Mutational series of an antibody Fv against a bacterial nuclear transport factor 2 family protein

The target was a bacterial nuclear transport factor 2 family protein (residues unprefixed): MSEAIVQKQVEAYNSRDVNQFLSYYSQTITIYQHPDELLVSGLAQMKQRYGRFFEQNPELHCEIVNRIVFGPYVIDFEKVTGTTEKCVLEAVAIYRVEAGLIQQVYFL

Starting Fv (heavy chain H:, light chain L:, each numbered sequentially): VH: QVQLVQSGAEVKKPGSSVKVSCKASGYTFTVAFDHWVRQAPGQGLEWIGVINEALDEPAYNQKFKGRATITADKSTSTAYMELSSLRSEDTAVYYCARTDFFLHSTNKQKFVWGQGTLVTVSS VL: QIQLTQSPSSLSASVGDRVTITCSASSSIYTLYWYQQKPGKAPKAWIYKTTNLESGVPSRFSGSGSGTDYTLTISSLQPEDFATYYCQQRSGRSRTFGGGTKVEIK

This is the structural model for those sequences.
């Protein structure tokens, strides 16, 4: 199920376990800022970026406020706390899951 | 709270090169885009190019391809733009501009500008 | 490569006037950004994603548009609004600025 994979990566994110987090993503993962700005391509780039981010933010927590599931797609409205920013950070992320792995992410 | 501090003004002769630095201070977390924009006296803003630090690969405005080189040093949080084969038309204020992302956490791309570096090309 | 044409290139208006600046793209774009620049200073982010005011931007400013045609409007011009306004589009990693619109007080 697409939702189960996305939920597991949120849980790994919240425990700041970079290897577990990456295990839910495909080798060819692409992450975009909508509509077309590529942020990250491939697991090596993800590991470098999220690994550093997890180390620097030991109280990091992502809350899923609302979720839409549609076939291979999961759309999450997220609130993130525990960064060095003093405020609650918000994001909308669109995940596409195929073959049991997250293939693409778009942030709105 | 990100601040960008650029290297000082430069006077250059035609045919030479200039390398402008842009050091970021304040903490950035995941993905940074270091853009370069110039403005000739009395003229508008002209985008030169960008480096996406995650991809470690620059992209350029076609006008500057072959003359501009954009690099970044992640260990010092410093971006560089080098412009070669300088002409008098390259006299301008050169700005760096930076966008940072907190993946999972923001839909806003804040474009923070450096103070500008005047490059004067004259014989 | 997408080109942005701003109109007018300059204008003079009185305090209290409604001012409208247009930005036309050579092909359809998803969204547009606006910057304000005062003489001798770096540009400031002003409007993001077509309609959203940056923090500290007065509510007399608004943005609108879609496709190829976008506008920035100042509902009641104030002396501090005298500046040059630039539109910007973003496509992949590429950025393009419009030519600018200089707003002067009569």

All structures and outcomes were computed rather than measured, with each effect inferred by comparing predicted interfaces.

1. The first candidate combined H:T30N, H:F101Y and H:T106V. H:T30 lay against F53 and bonded through its backbone to R49, H:F101 covered Q33 and L39, and H:T106 paired backbones with E90. Predicted affinity was essentially unchanged, and the starting design was kept. H:Y101 added a hydrogen bond to E37 and H:V106 reached F107, but losing the F53 contact and E90 bond may have offset these gains.

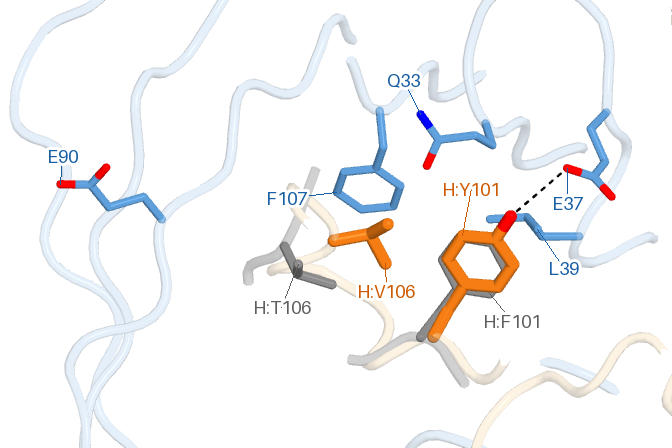
H:T106V and H:F101Y near E37, E90 and F107, with old side chains gray, new ones orange and target residues blue. Throughout, dashed lines are the polar contacts of just the one model drawn; the text counts only contacts that most of the models share.

2. H:N52Y replaced a CDR-H2 asparagine that hydrogen-bonded to the L38 backbone. The candidate came out behind in the prediction. The tyrosine could not be placed reliably, so contacts offered no explanation; its ring may have been too bulky so near the target strand.

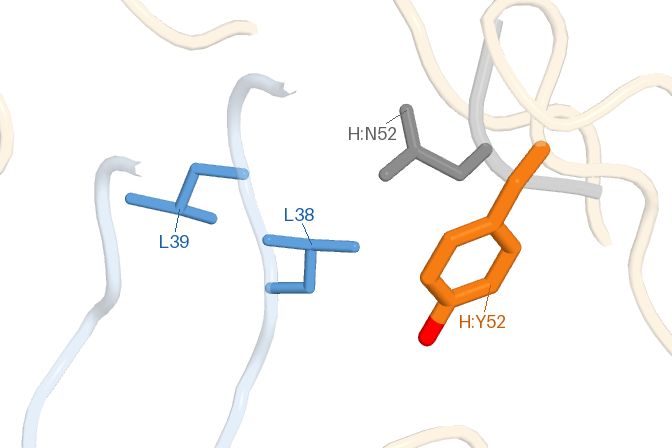
H:N52Y beside L38 and L39.

3. H:A54L enlarged a CDR-H2 residue whose backbone bonded to Q45. Predicted affinity stayed about level. Leucine rested against V40, Q45 and R49 without that bond, suggesting an even trade of polar contact for packing.

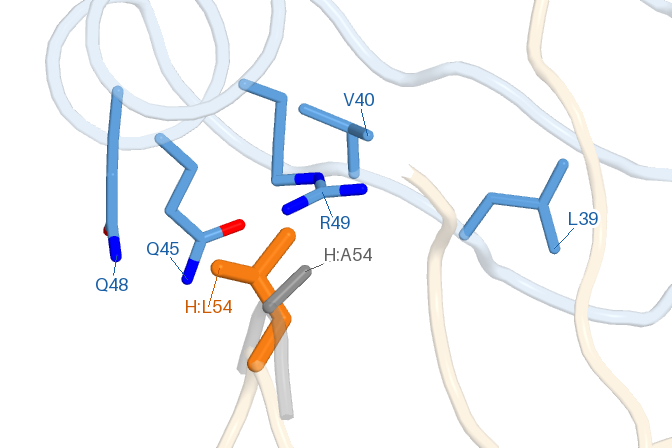
H:A54L near V40, Q45 and R49.

4. In CDR-H3, H:Q109H altered a glutamine that only grazed Q33 and E37. The prediction showed no clear difference, so the starting design remained the best design so far. Histidine packed against Q33 and hydrogen-bonded to it, perhaps gaining little over the water it displaced.

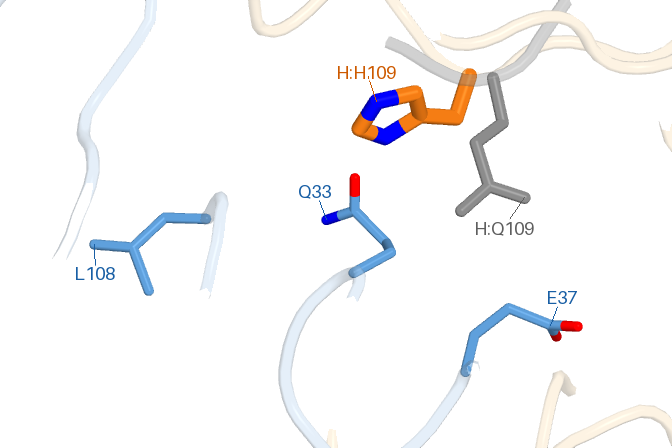
H:Q109H with Q33 and E37.

5. This candidate carried H:F33V, H:A54D, L:S91K and L:G92R. H:F33 had covered E37 and L39, the H:A54 and L:G92 backbones had bonded to Q45 and D36 respectively, and L:S91 had brushed D36. Predicted affinity was higher, and all four mutations were carried forward. Both backbone bonds persisted, and H:D54 formed a salt bridge with R49, whereas H:V33 scarcely reached E37. The bridge and the added positive charge near acidic D36 plausibly outweighed the lost packing, although no mutation was tested alone.

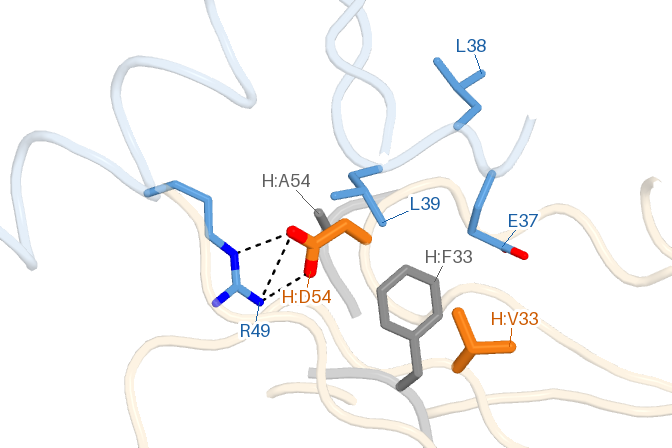
H:A54D and H:F33V near E37, L39 and R49.

6. H:Y27D, H:V31Y, H:N107Y and H:Q109L were made together. In CDR-H1, H:V31 sat against L39 and R49; H:Q109 grazed Q33, and the other two had no consistent partner. The candidate fell behind the best design so far in the prediction. H:Y31 exchanged L39 for V40, the other new residues made only glancing contacts, and H:F101 lost its packing against Q33 and E37. The larger side chain at H:31 may have disturbed its neighbours.

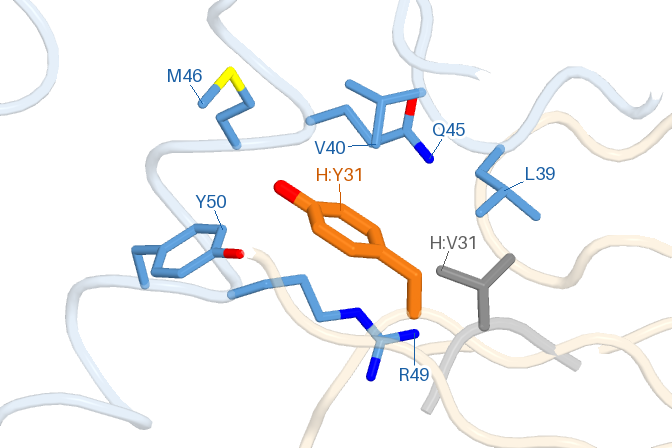
H:V31Y among L39, V40 and R49.

7. Next came H:D54A, H:L55T, H:H104R and H:K108Y. H:D54 and H:K108 formed salt bridges with R49 and E85 respectively, and H:L55 leaned on L38 and V40. In CDR-H3, H:H104 nestled among Y13, Y50 and F107, hydrogen-bonding to Y50 and E78. Predicted affinity was much lower. None of the new residues had a reliable modelled position. Removing the salt bridges and putting a long arginine into the histidine's aromatic pocket were both plausible causes.

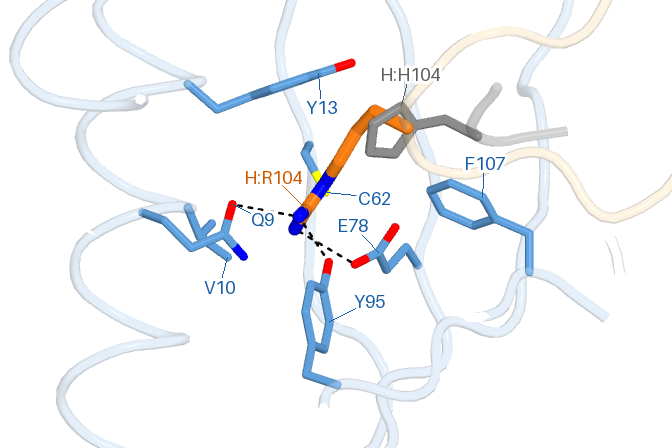
H:H104R with Y13, E78 and F107.

8. H:F102H, H:T106L and H:N107I were combined with L:R95N. H:F102 had skimmed E85, H:T106 had bonded to the E90 and L108 backbones, H:N107 had lacked a stable contact, and L:R95 had formed a salt bridge with E37. The prediction put this candidate behind. H:H102 bonded to E85 and H:L106 packed along E90, A91 and V92, but the E37 bridge disappeared, as did that between H:K108 and E85. The lost charge pairs probably mattered more than the gains.

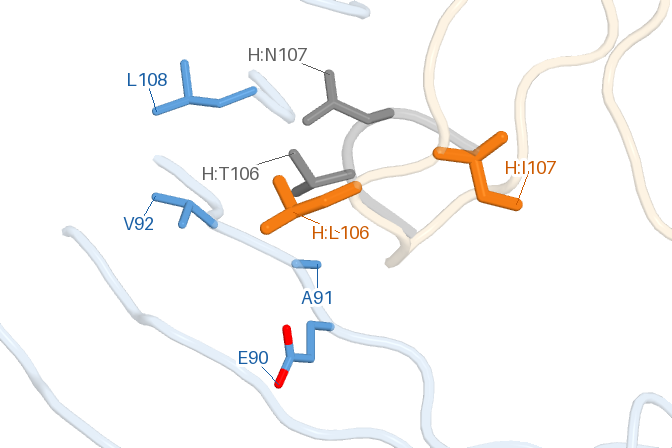
H:T106L and H:N107I beside E90, A91, V92 and L108.

9. H:S105A removed the hydroxyl from a CDR-H3 serine in loose contact with L89, E90 and A91. This candidate came out ahead in the prediction and became the best design so far. Alanine packed against L89, and nearby H:N107 gained hydrogen bonds to the E90 backbone. A small nonpolar side chain apparently suited the leucine surface and let the loop settle against the strand.

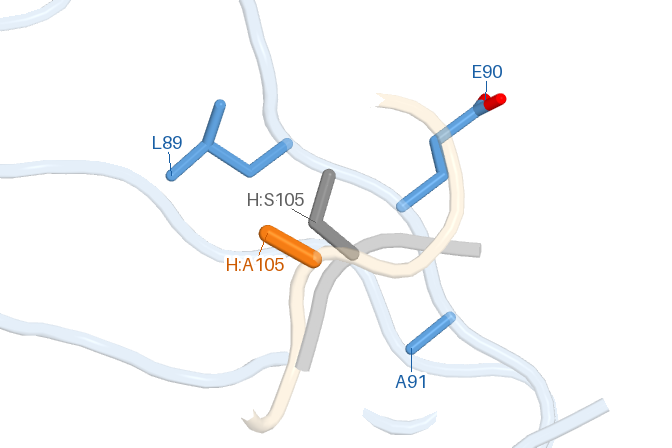
H:S105A against L89, E90 and A91.

10. The mutations were H:V31Y, H:H104F, H:A105K and H:N107I. Beforehand, H:V31 touched L39 and R49, H:H104 bonded to Y50 and E78, H:A105 met L89, and H:N107 bonded to E90. Predicted affinity was far lower. H:F104 made only a backbone bond to Y13, while H:K105 reached Q9, Y13 and Y95 and formed a salt bridge with E78. Backbone pairing with E90 was lost, suggesting that the loop had shifted as lysine took the histidine's place.

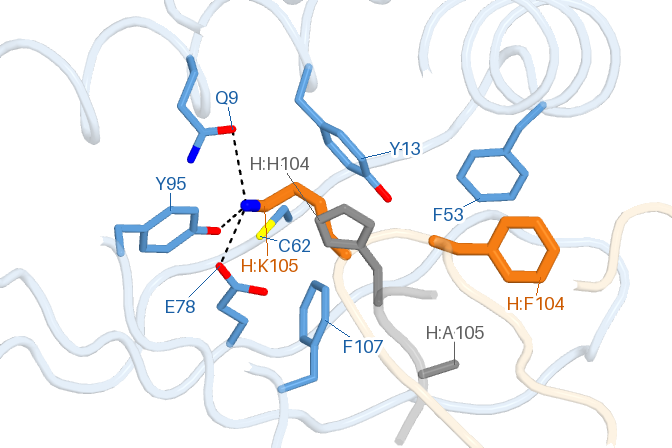
H:H104F and H:A105K near Y13, E78 and Y95, with the old binder overlaid on the new pose.

11. H:T30I, H:D54E, H:H104F and L:R92T were introduced together. H:T30 and H:D54 had engaged R49, H:H104 had occupied its pocket, and the L:R92 backbone had bonded to D36. The candidate finished far behind in the prediction. H:I30 added packing against F53 and H:E54 kept the R49 bridge, but H:F104 and L:T92 made only faint contacts. Phenylalanine's inability to hydrogen-bond to Y50 and E78 was a likely cause, though it was not isolated.

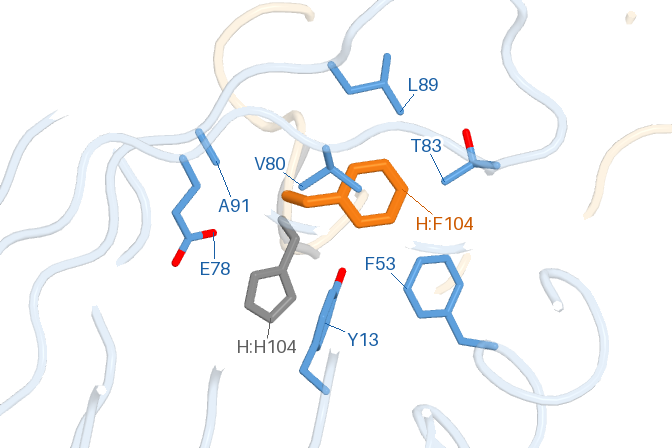
H:H104F near Y13, E78 and V80.

12. H:T30R, L:Y30R and L:R92K changed residues that contacted R49, P35 and D36 respectively. Predicted affinity was much the same, and the mutations were not retained. L:R30 lost P35, but the bonds to R49 and D36 survived, presumably because they came from the binder's backbone and tolerated these side chains.

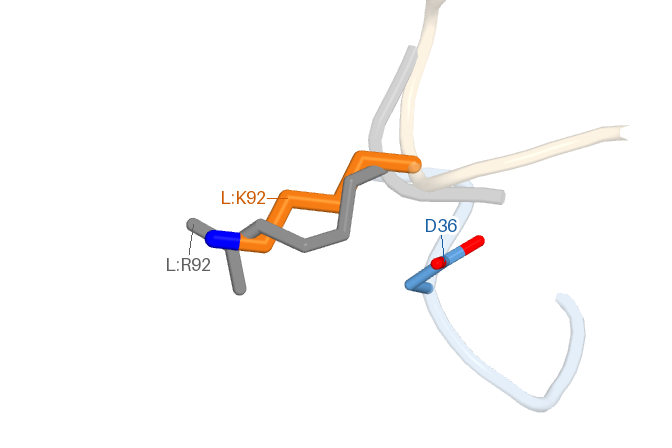
L:R92K beside D36.

13. This candidate introduced H:V33F, H:T106R and L:R90H. H:V33 and L:R90 had only brushed E37 and D36 respectively, while H:T106 had bonded to the E90 and L108 backbones and packed against A91, F107 and L108. Predicted affinity was higher, and all three were carried forward. The restored H:F33 covered E37 and L39 again, H:R106 kept the E90 backbone bond and added a salt bridge to it, and L:H90 had no lasting contact. The aromatic packing, the charge pair or both probably outweighed the loss of the bonds from H:N107 to E90.

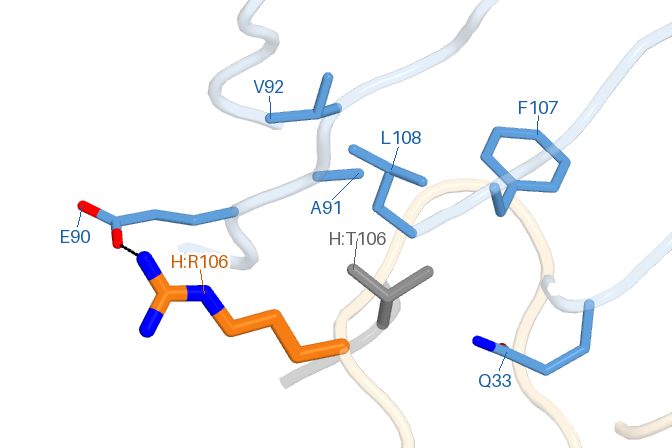
H:T106R with E90, A91, F107 and L108.

14. H:Y27H exchanged a CDR-H1 tyrosine that lightly touched T84 and E85. The candidate was about level with the best design so far in the prediction and was set aside. Histidine found no stable partner, consistent with a peripheral position that contributed little.

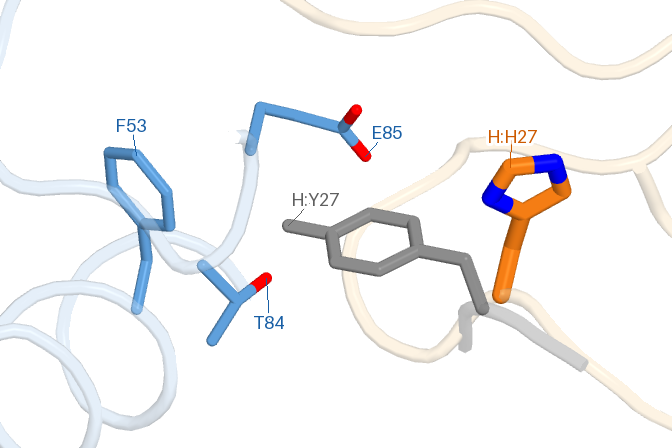
H:Y27H near F53, T84 and E85.

15. H:Y27T, H:T28D and H:N52V affected loosely engaged residues: H:Y27 grazed T84 and E85, H:N52 grazed L38 and L39, and H:T28 had no regular partner. Predicted affinity was lower. Of the replacements, only H:D28 touched the target, faintly at Q56, while H:D54 lost Q45 and H:L103 lost V40. Together with candidate 2, this suggested that H:N52 helped position its neighbours.

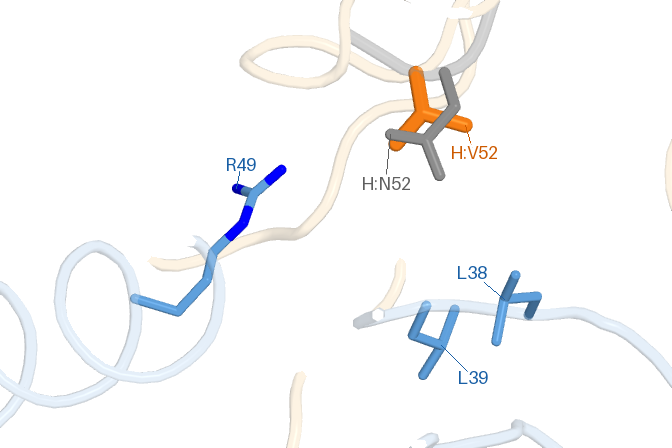
H:N52V near L38, L39 and R49.

16. H:Y27L and H:L103F were tested with L:R92G. H:Y27 skirted T84 and E85, H:L103 fitted against L39, V40, Y50 and F107, and L:R92 both packed against and bonded to D36. The prediction placed the candidate far behind. H:L27 made no consistent contact, H:F103 retained the leucine's partners, and L:G92 kept only the backbone bond. The bond from H:D54 to Q45 and the bridge from H:R106 to E90 were lost. Crowding by the larger ring, less positive charge near D36, or both may have been responsible.

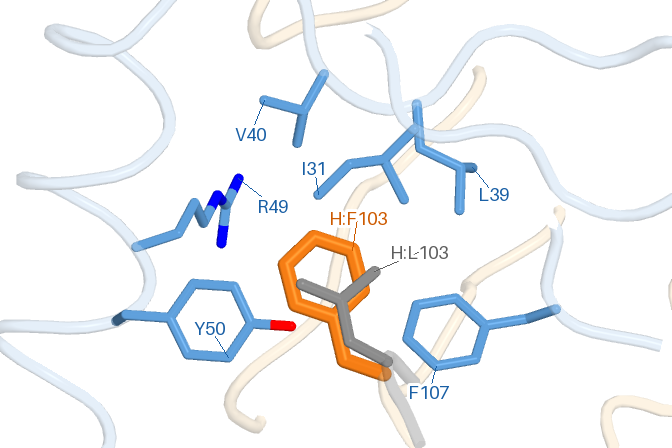
H:L103F among L39, V40, Y50 and F107.

17. H:F29S, H:N52L, H:F101H and H:H104K were combined. H:F29 had rested on R52, F53 and Q56, H:N52 had brushed L38 and L39, H:F101 had covered Q33, E37 and L39, and H:H104 had bonded to Y50 and E78. Predicted affinity was much lower. H:K104 formed a salt bridge with E78 but lost Y50, H:H101 bonded to E37, H:L52 remained marginal, and H:S29 lost contact. The new polar contacts apparently could not replace the lost aromatic packing and the bridge from H:R106 to E90, which also broke.

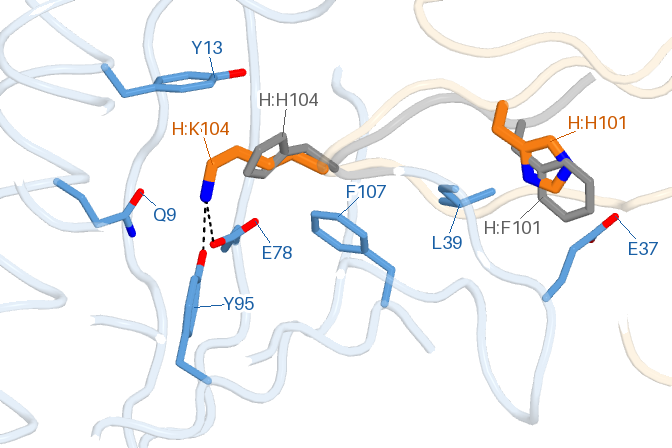
H:H104K and H:F101H near Y13, E37, E78 and Y95.

Candidate 13 was the best design overall, with a confidently modelled interface and much higher predicted affinity than the start. It differed from the start by H:A54D, H:S105A, H:T106R, L:R90H, L:S91K and L:G92R.

Final sequence: VH: QVQLVQSGAEVKKPGSSVKVSCKASGYTFTVAFDHWVRQAPGQGLEWIGVINEDLDEPAYNQKFKGRATITADKSTSTAYMELSSLRSEDTAVYYCARTDFFLHARNKQKFVWGQGTLVTVSS VL: QIQLTQSPSSLSASVGDRVTITCSASSSIYTLYWYQQKPGKAPKAWIYKTTNLESGVPSRFSGSGSGTDYTLTISSLQPEDFATYYCQQHKRRSRTFGGGTKVEIK

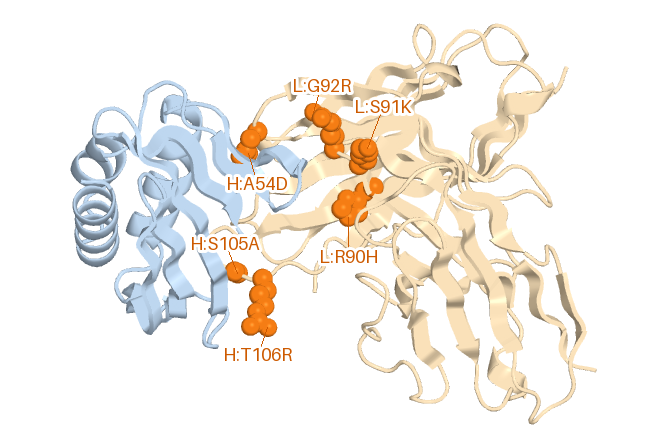
The final complex, with the target pale blue, the binder pale orange and side chains that differ from the start as orange spheres.

The predictions favored a CDR-H3 with histidine at H:104, packed among Y13, Y50 and F107 and bonded to Y50 and E78. Beside it they favored leucine at H:103 and a small nonpolar residue at H:105 against L89, where alanine gave the only gain traced to a single mutation. Aromatic rings at H:33 and H:101 covered E37 and L39, and another at H:29 lay on the helix bearing F53.

Around this core, the favored designs matched the target's charges, with aspartate at H:54 facing R49 and basic residues at H:106, L:95 and L:92 near E90, E37 and D36 respectively. The predictions argued against replacing H:H104 or H:N52, enlarging H:V31 or H:L103, and giving up salt bridges or backbone pairing with E90, although most of this evidence came from combined mutations. Extra hydrogen bonds to Q33 or E37 were not enough to raise predicted affinity.